# Mutating a minibinder against a clostridial FMN reductase-like protein

The target is an NADPH-dependent FMN reductase-like domain-containing protein from Clostridium.

Target sequence: MKKIIIINGSPNKEGHTNKIVDSILEGINPNVEIKHINCYDMNINPCIDCKYCSKVLGECSIKDSMTDIYKHIQECDIIILASPMYFGMFPSPLKSLIDRCQVLWSKKFIFKQNTKERKQGIFIFNGGSSWNNMFNPMETIGKYFFNTLNCDISFKLYIDNTDINYNYINKHYDDILRCQNMINVEVH

Starting minibinder: SYAEEVRRLPPDDPAIPEILKAIMMSQLRSGLPPTDDEIEVFREVARRAPDTPEGDLGRMMLS

Here is the predicted structure of the unmutated complex.
């Protein structure tokens, strides 16, 4: 059975990010295990730059919700990174999760524990307004984050103008279907 | 240029991860697309050492 982890940066369970994620989940094969990580519901302390993970393989000096999150990341086949844009970037609880993955970066780049097994990944980013390349900072961090997790980018779904157009699910219907099809291929 | 430095170094030289880290910090601070020099660094590490963490990073950043 394939395992999907959803790393969600939205504080609002009835917000746009969750509606988009729910729309995708409605059309995928139900015979999958889904683990939801809602960053605002977790106890994720910020990285303190202690360098412990550069000296002790696979371990952070801080014991909190991240301890189990590392295990869920290692076990999954598919990663969905879903987040609204706050001030051009990820909300701070999600950025804290990303920063704490310094543990996995050290495992890969310092300890040279580079697994050949690839995860498949999806960016789902939404923003209230619209401008050229508005998601580029989030995409850049997302690329470095997914590389750290040995996760390829299989799909990107960027939804702008959510403050104006509440019909964004219909506007992006074909992209949502393509995302569902990509997931259904991977879980088959 | 970082691309010239990478070309001079052996593919497994420990300075290469430090160059990649400097590029990452520059991109995160600026929020801008990679420069031509940074793109060439990604190409060089992906070409020379594709089965390493550094080569994998280059490939990912070019995708």
């Amino acid at each position: 059975m394939k395992k999907i982890i959803i790393i969600n940066g939205s504080p609002n369970k009835e917000g746009h990010t969750n509606k988009i994620v729910d729309s995708i989940l409605e059309g995928i094969n139900p015979n999958v295990e889904i683990k939801h990580i809602n960053c605002y519901d977790m106890n994720i302390n910020p990285c303190i730059d202690c360098k412990y993970c550069s000296k002790v393989l696979g371990e952070c000096s801080i014991k909190d919700s991240m301890t189990d999150i590392y295990k869920h990341i290692q076990e999954c086949d598919i990663i969905i990174l879903a987040s609204p844009m706050y001030f051009g970037m990820f909300p701070s609880p999600l950025k804290s999760l990303i920063d704490r993955c310094q543990v996995l970066w050290s495992k890969k780049f310092i300890f040279k524990q580079n697994t050949k097994e690839r995860k498949q990944g999806i960016f789902i980013f939404n923003g209230g307004s619209s401008w050229n390349n508005m998601f580029n900072p989030m995409e850049t961090i997302g690329k470095y984050f997914f590389n750290t997790l040995n996760c390829d980018i299989s799909f990107k779904l960027y939804i702008d103008n959510t403050d104006i157009n509440y019909n964004y699910i219909n506007k992006h219907y074909d992209d949502i279907l393509r995302c569902q099809n990509m997931i259904n291929v991977e879980v088959h | 240029s970082y691309a010239e430095e990478v070309r001079r170094l052996p593919p497994d030289d420990p300075a290469i991860p430090e160059i990649l880290k400097a590029i990452m910090m520059s991109q995160l601070r600026s929020g801008l697309p990679p420069t031509d020099d940074e793109i060439e660094v990604f190409r060089e590490v992906a070409r020379r050492a594709p089965d390493t963490p550094e080569g994998d990073l280059g490939r990912m950043m070019l995708s």

Every structure and outcome described here comes from computation, and none reflects a measurement of binding.

## Variant 1: P17A + K21Y

P17 and K21 lie in the binder's second helix, and neither keeps a steady contact with the target. Mutating both gives a variant that ranks better than the starting design and becomes the running best.

Y21 packs against the target's W105, while A17 grazes W105 and F109. An aromatic ring suits a tryptophan surface, and alanine generally fits a helix more easily than proline. Either mutation could account for the gain.

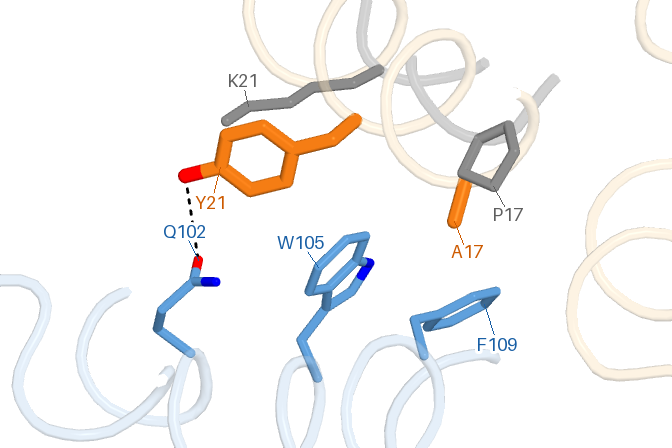
P17A + K21Y beside target residues Q102, W105 and F109, with old side chains in gray, new ones in orange and the target's residues in blue. Only one of the repeated predictions is pictured each time, with dashes for its possible hydrogen bonds; the text counts only contacts that most of the models share.

## Variant 2: M60I

In the binder's fourth helix, M60 rests against target residues K143, F146, N147 and I153. Isoleucine here ranks worse than the running best.

The variant has no reliably modelled binding pose. Both residues are hydrophobic, so shape is the likely difficulty: methionine is long and flexible, whereas isoleucine is shorter and branches next to the backbone.

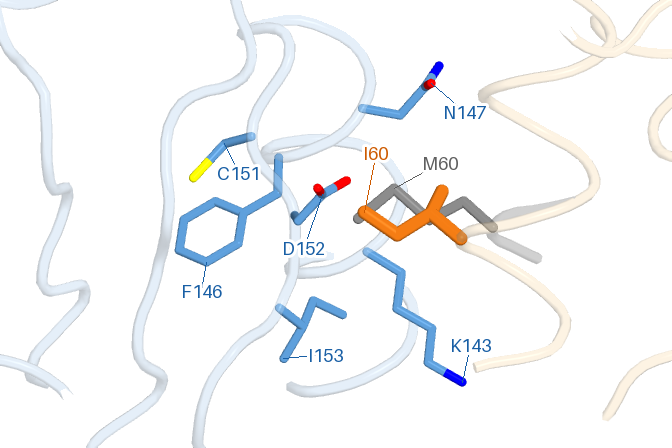
M60I with target residues K143, F146, N147 and I153.

## Variant 3: L57F

L57, also in the fourth helix, packs against the target's F109, Y144 and N147. The change to phenylalanine is predicted to be damaging, so leucine stays.

F57 still meets F109 and Y144, and the binder's L28 gains contact with Y144. However, position 57 no longer touches N147, and the binder's D56 loses its hydrogen bond to that residue. The larger ring probably disturbs the fit around N147.

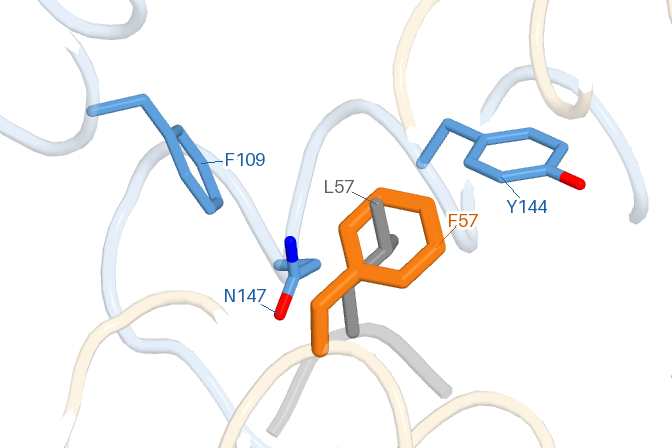
L57F with target residues F109, Y144 and N147.

## Variant 4: E54K

The binder's E54, in the fourth helix, forms a salt bridge with the target's K112. With lysine in its place, the design ranks far worse.

Its position on the target becomes uncertain. Reversing the charge would replace attraction to K112 with repulsion, on a stretch of the target that also carries the positive K108.

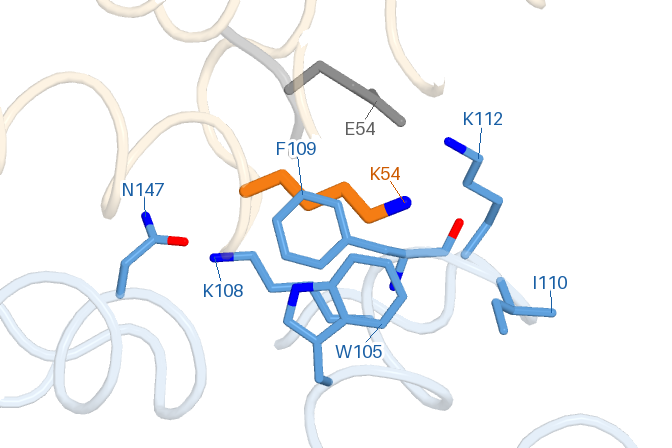
E54K, laid onto the earlier design's pose, with target residues including K108, F109 and K112.

## Variant 5: Y21W + E54Y

This variant enlarges the binder's Y21, which lies against target W105, and replaces E54, the partner of target K112. The pair ranks worse and is dropped.

No dependable pose emerges. Tyrosine cannot form the salt bridge, a plausible cause given the result for E54K. The effect of tryptophan at position 21 cannot be separated from that loss.

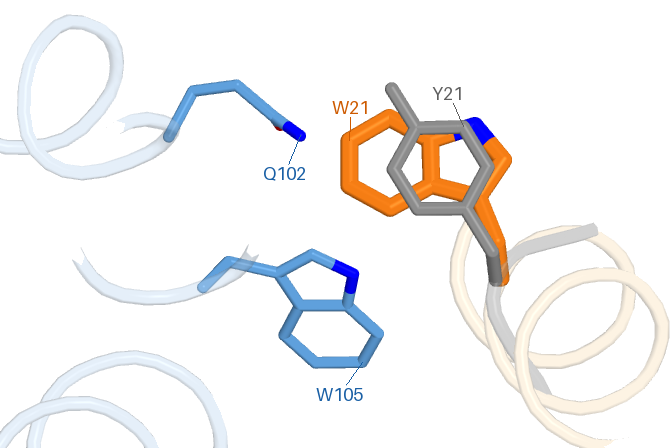
The Y21W mutation with target residues Q102 and W105.

## Variant 6: E54D

Aspartate keeps the negative charge with which the binder's E54 engages target K112, on a side chain one methylene shorter. The prediction is that this mutation is severely damaging.

The complex again cannot be modelled with confidence. Taken together, the mutations at position 54 suggest that it needs both negative charge and the reach of glutamate.

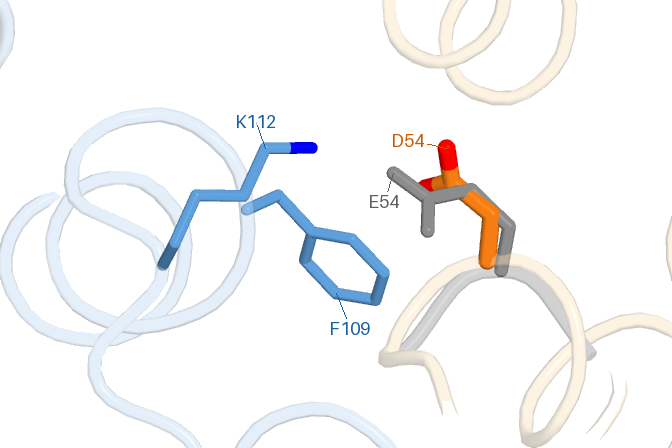
E54D with target residues F109 and K112.

## Variant 7: I23V + L28F

In the binder's second helix, I23 only brushes the target's Y144, and L28 packs against its I141. This combination ranks worse, leaving the running best unchanged.

There is no trustworthy pose to inspect. Phenylalanine may be too bulky beside I141, or valine may weaken the binder's own packing, but neither mutation is tested alone.

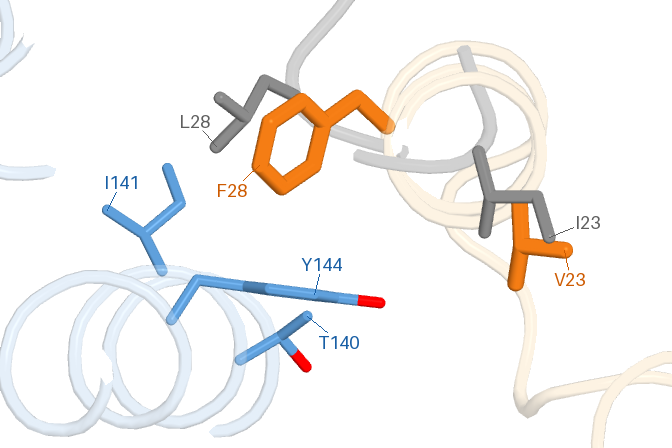
I23V + L28F with target residues T140, I141 and Y144.

## Variant 8: D56F

From the fourth helix, the binder's D56 makes salt bridges to the target's K108 and R118 and a hydrogen bond to N147. Phenylalanine in this position ranks far worse.

The prediction does not settle on a convincing pose. A nonpolar ring can replace none of these bonds, and would probably leave the target's charged groups poorly satisfied.

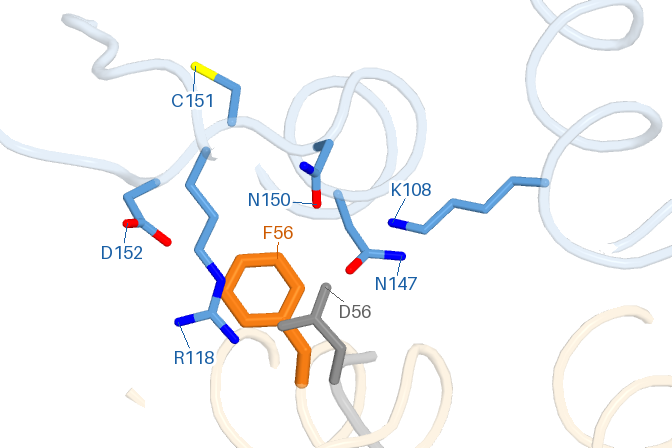
D56F with target residues including K108, R118 and N147.

## Variant 9: L28E

This mutation puts a charge at the binder's L28, which packs against target I141. It is predicted to be advantageous, and the variant takes over as the running best, carrying P17A + K21Y + L28E.

E28 retains the I141 contact, packs against the target's K95 and forms a salt bridge with it. The binder's Q27 also gains contact with target T140. Glutamate seems to suit this site because its methylenes can lie against a hydrophobic residue while its tip reaches a lysine.

These gains apparently outweigh some costs. E28 sits near the target's similarly charged D99, the binder's R59 loses its salt bridge to target D152, and M60 loses contact with target F146.

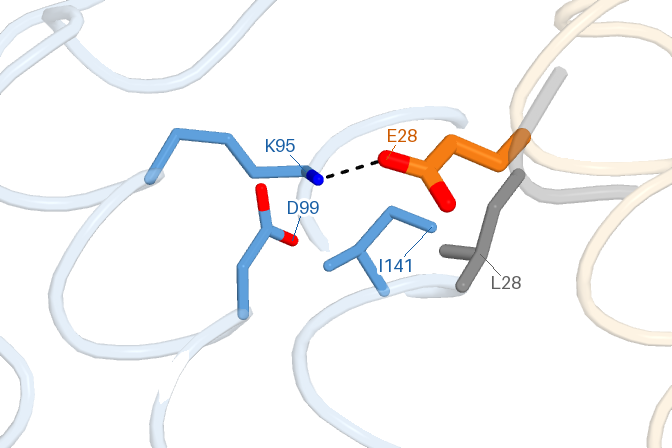
L28E with target residues K95, D99 and I141.

## Variant 10: Y21M + D56E

In the running best, Y21 packs against the target's Q102 and W105 and hydrogen-bonds to Q102. The binder's D56 bonds with K108, R118 and N147. Replacing both ranks worse, and neither mutation is kept.

M21 still touches W105 but gives up Q102. E56 preserves the salt bridges, while its hydrogen bond moves from N147 to the target's N114. Either loss could explain the decline, and keeping the charge at position 56 is not enough to protect this variant.

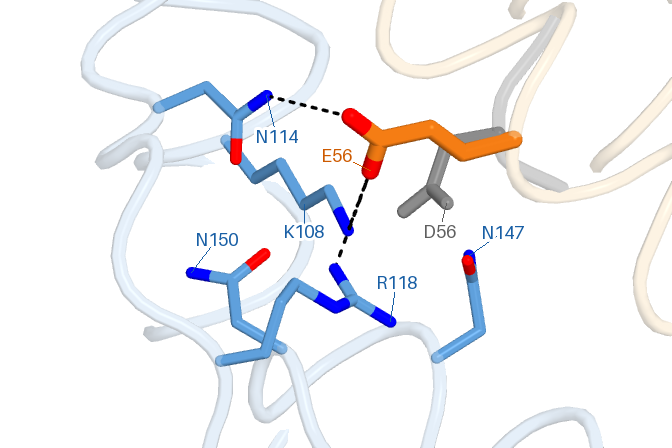
The D56E mutation with target residues including K108, N114, R118 and N147.

## Variant 11: E5A

E5 sits in the binder's first helix and has no lasting contact with the target. Alanine here ranks better, so E5A joins the running best.

A5 makes no steady contact either. Elsewhere, the binder's R59 recovers its salt bridge to target D152, and M60 again packs against target F146. An indirect effect through helix stability or overall charge is possible, but the contacts do not show how it would arise.

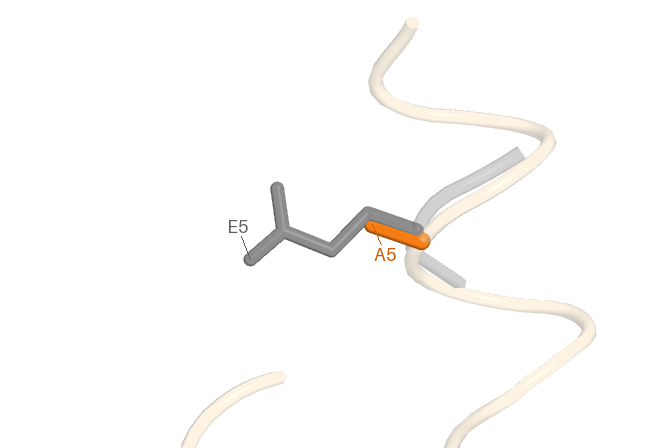
E5A, with no target residue close enough to be drawn.

## Variant 12: M60H + M61Y

The binder's M60 touches target F146, N147 and I153, and its neighbor M61 touches K143 and Y144. Exchanging both for rings is predicted to be highly damaging, and the methionines stay.

No credible pose is found. Rigid rings may fail to follow a surface that flexible chains can accommodate. This agrees with the shape argument for M60I, although the blame here cannot be divided.

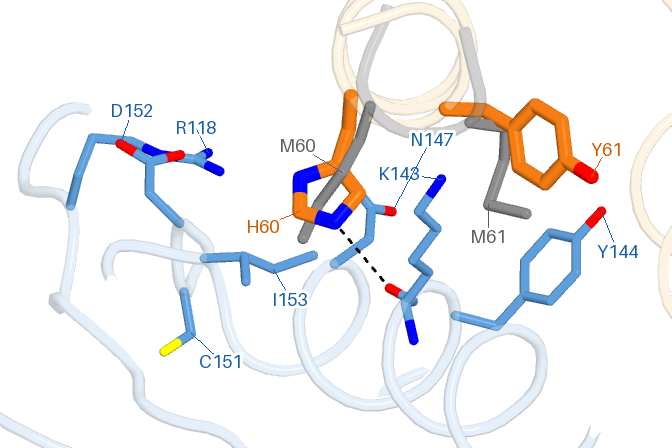
M60H + M61Y with target residues including K143, Y144, N147 and I153.

## Variant 13: D51M + M61I

D51, in a binder loop, makes only slight contact with the target's K116, while M61 packs against K143 and Y144. Mutated together, they give a design that ranks far worse than the running best.

M51 packs against K116, but I61 has no steady target contact, and the binder shifts. Its D12 gains a backbone hydrogen bond to target K112, Y21 gains contact with Y144, and E28 hydrogen-bonds to T140. Meanwhile Y21 lets go of target Q102, and Q27 of T140.

New contacts therefore need not mean a better interface. Lost packing at position 61 may drive the shift, though D51M could contribute.

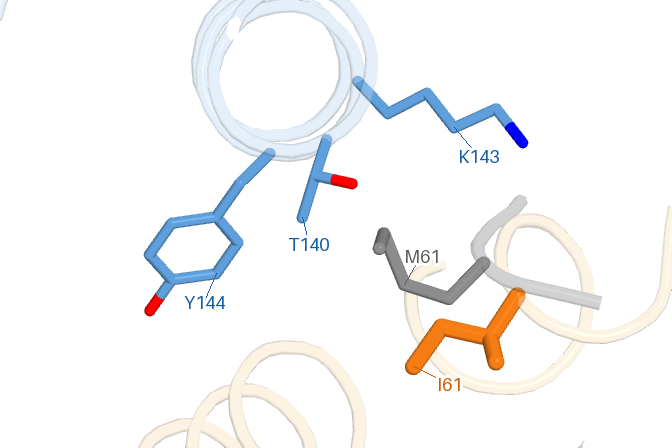
The M61I mutation with target residues T140, K143 and Y144.

## Variant 14: E28L + M61W

The binder's E28, which contacts target K95 and I141, returns to leucine, and tryptophan replaces M61 against K143 and Y144. The result ranks far worse and is set aside.

The binder's placement is unreliable. Leucine undoes a favorable mutation by removing the charge that pairs with K95. Since earlier designs manage with L28, the bulky W61 probably adds to the damage.

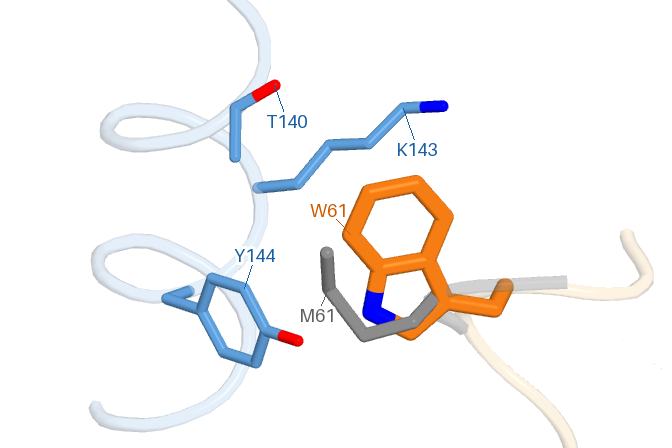
The M61W mutation with target residues T140, K143 and Y144.

## Variant 15: L57W

Tryptophan replaces the binder's L57 among target residues F109, Y144 and N147. A large drop follows: the mutation is predicted to be strongly damaging and is not carried forward.

No well-defined pose remains. Phenylalanine already loses the N147 contact, and the still larger tryptophan fares worse, which suggests limited room despite the aromatic surroundings.

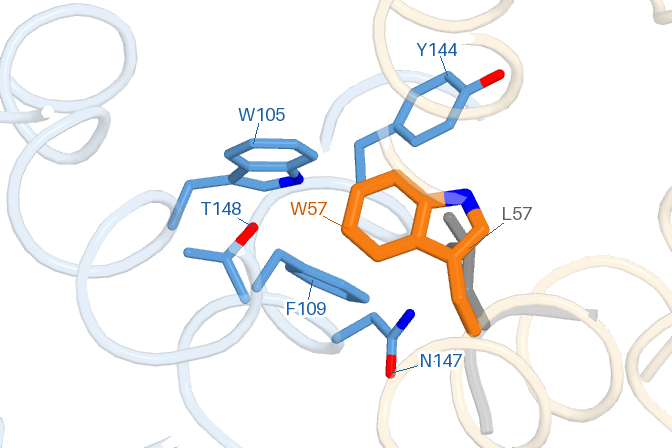
L57W with target residues including F109, Y144 and N147.

## The final design

The best design overall is variant 11, carrying E5A + P17A + K21Y + L28E. It ranks far better than the starting design, and its interface is predicted with confidence.

Final sequence: SYAEAVRRLPPDDPAIAEILYAIMMSQERSGLPPTDDEIEVFREVARRAPDTPEGDLGRMMLS

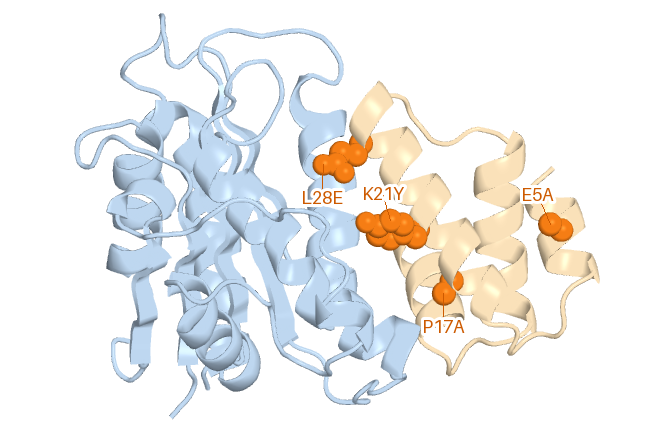
The final complex, with the target in pale blue, the binder in pale orange and the side chains that differ from the start as orange spheres.

## What this target wants from a binder

On the binder's fourth helix, the predictions favor acidic side chains of the right length: E54 facing target K112, and D56 facing K108, R118 and N147. Beside them, they favor the modestly sized L57 against F109, Y144 and N147, and the flexible M60 against F146, N147 and I153. M61 appears to suit K143 and Y144, although it is only ever mutated alongside another residue.

On the second helix, they favor E28, which combines packing on target I141 with a salt bridge to K95. Y21 offers a ring to W105 and a hydrogen bond to Q102, and A17 rests on F109, but these two are supported as a pair. The binder's M24 and Q27 meet Y144 and remain untested. Away from the interface, alanine is favored at position 5.

The predictions argue against removing the negative charges at binder positions 54 and 56, shortening 54, putting large rings at 57, or placing isoleucine at 60. Rings or branched side chains at 61 also look risky. Across this surface, the favored side chains match their neighbors in length and shape as well as in charge or hydrophobicity.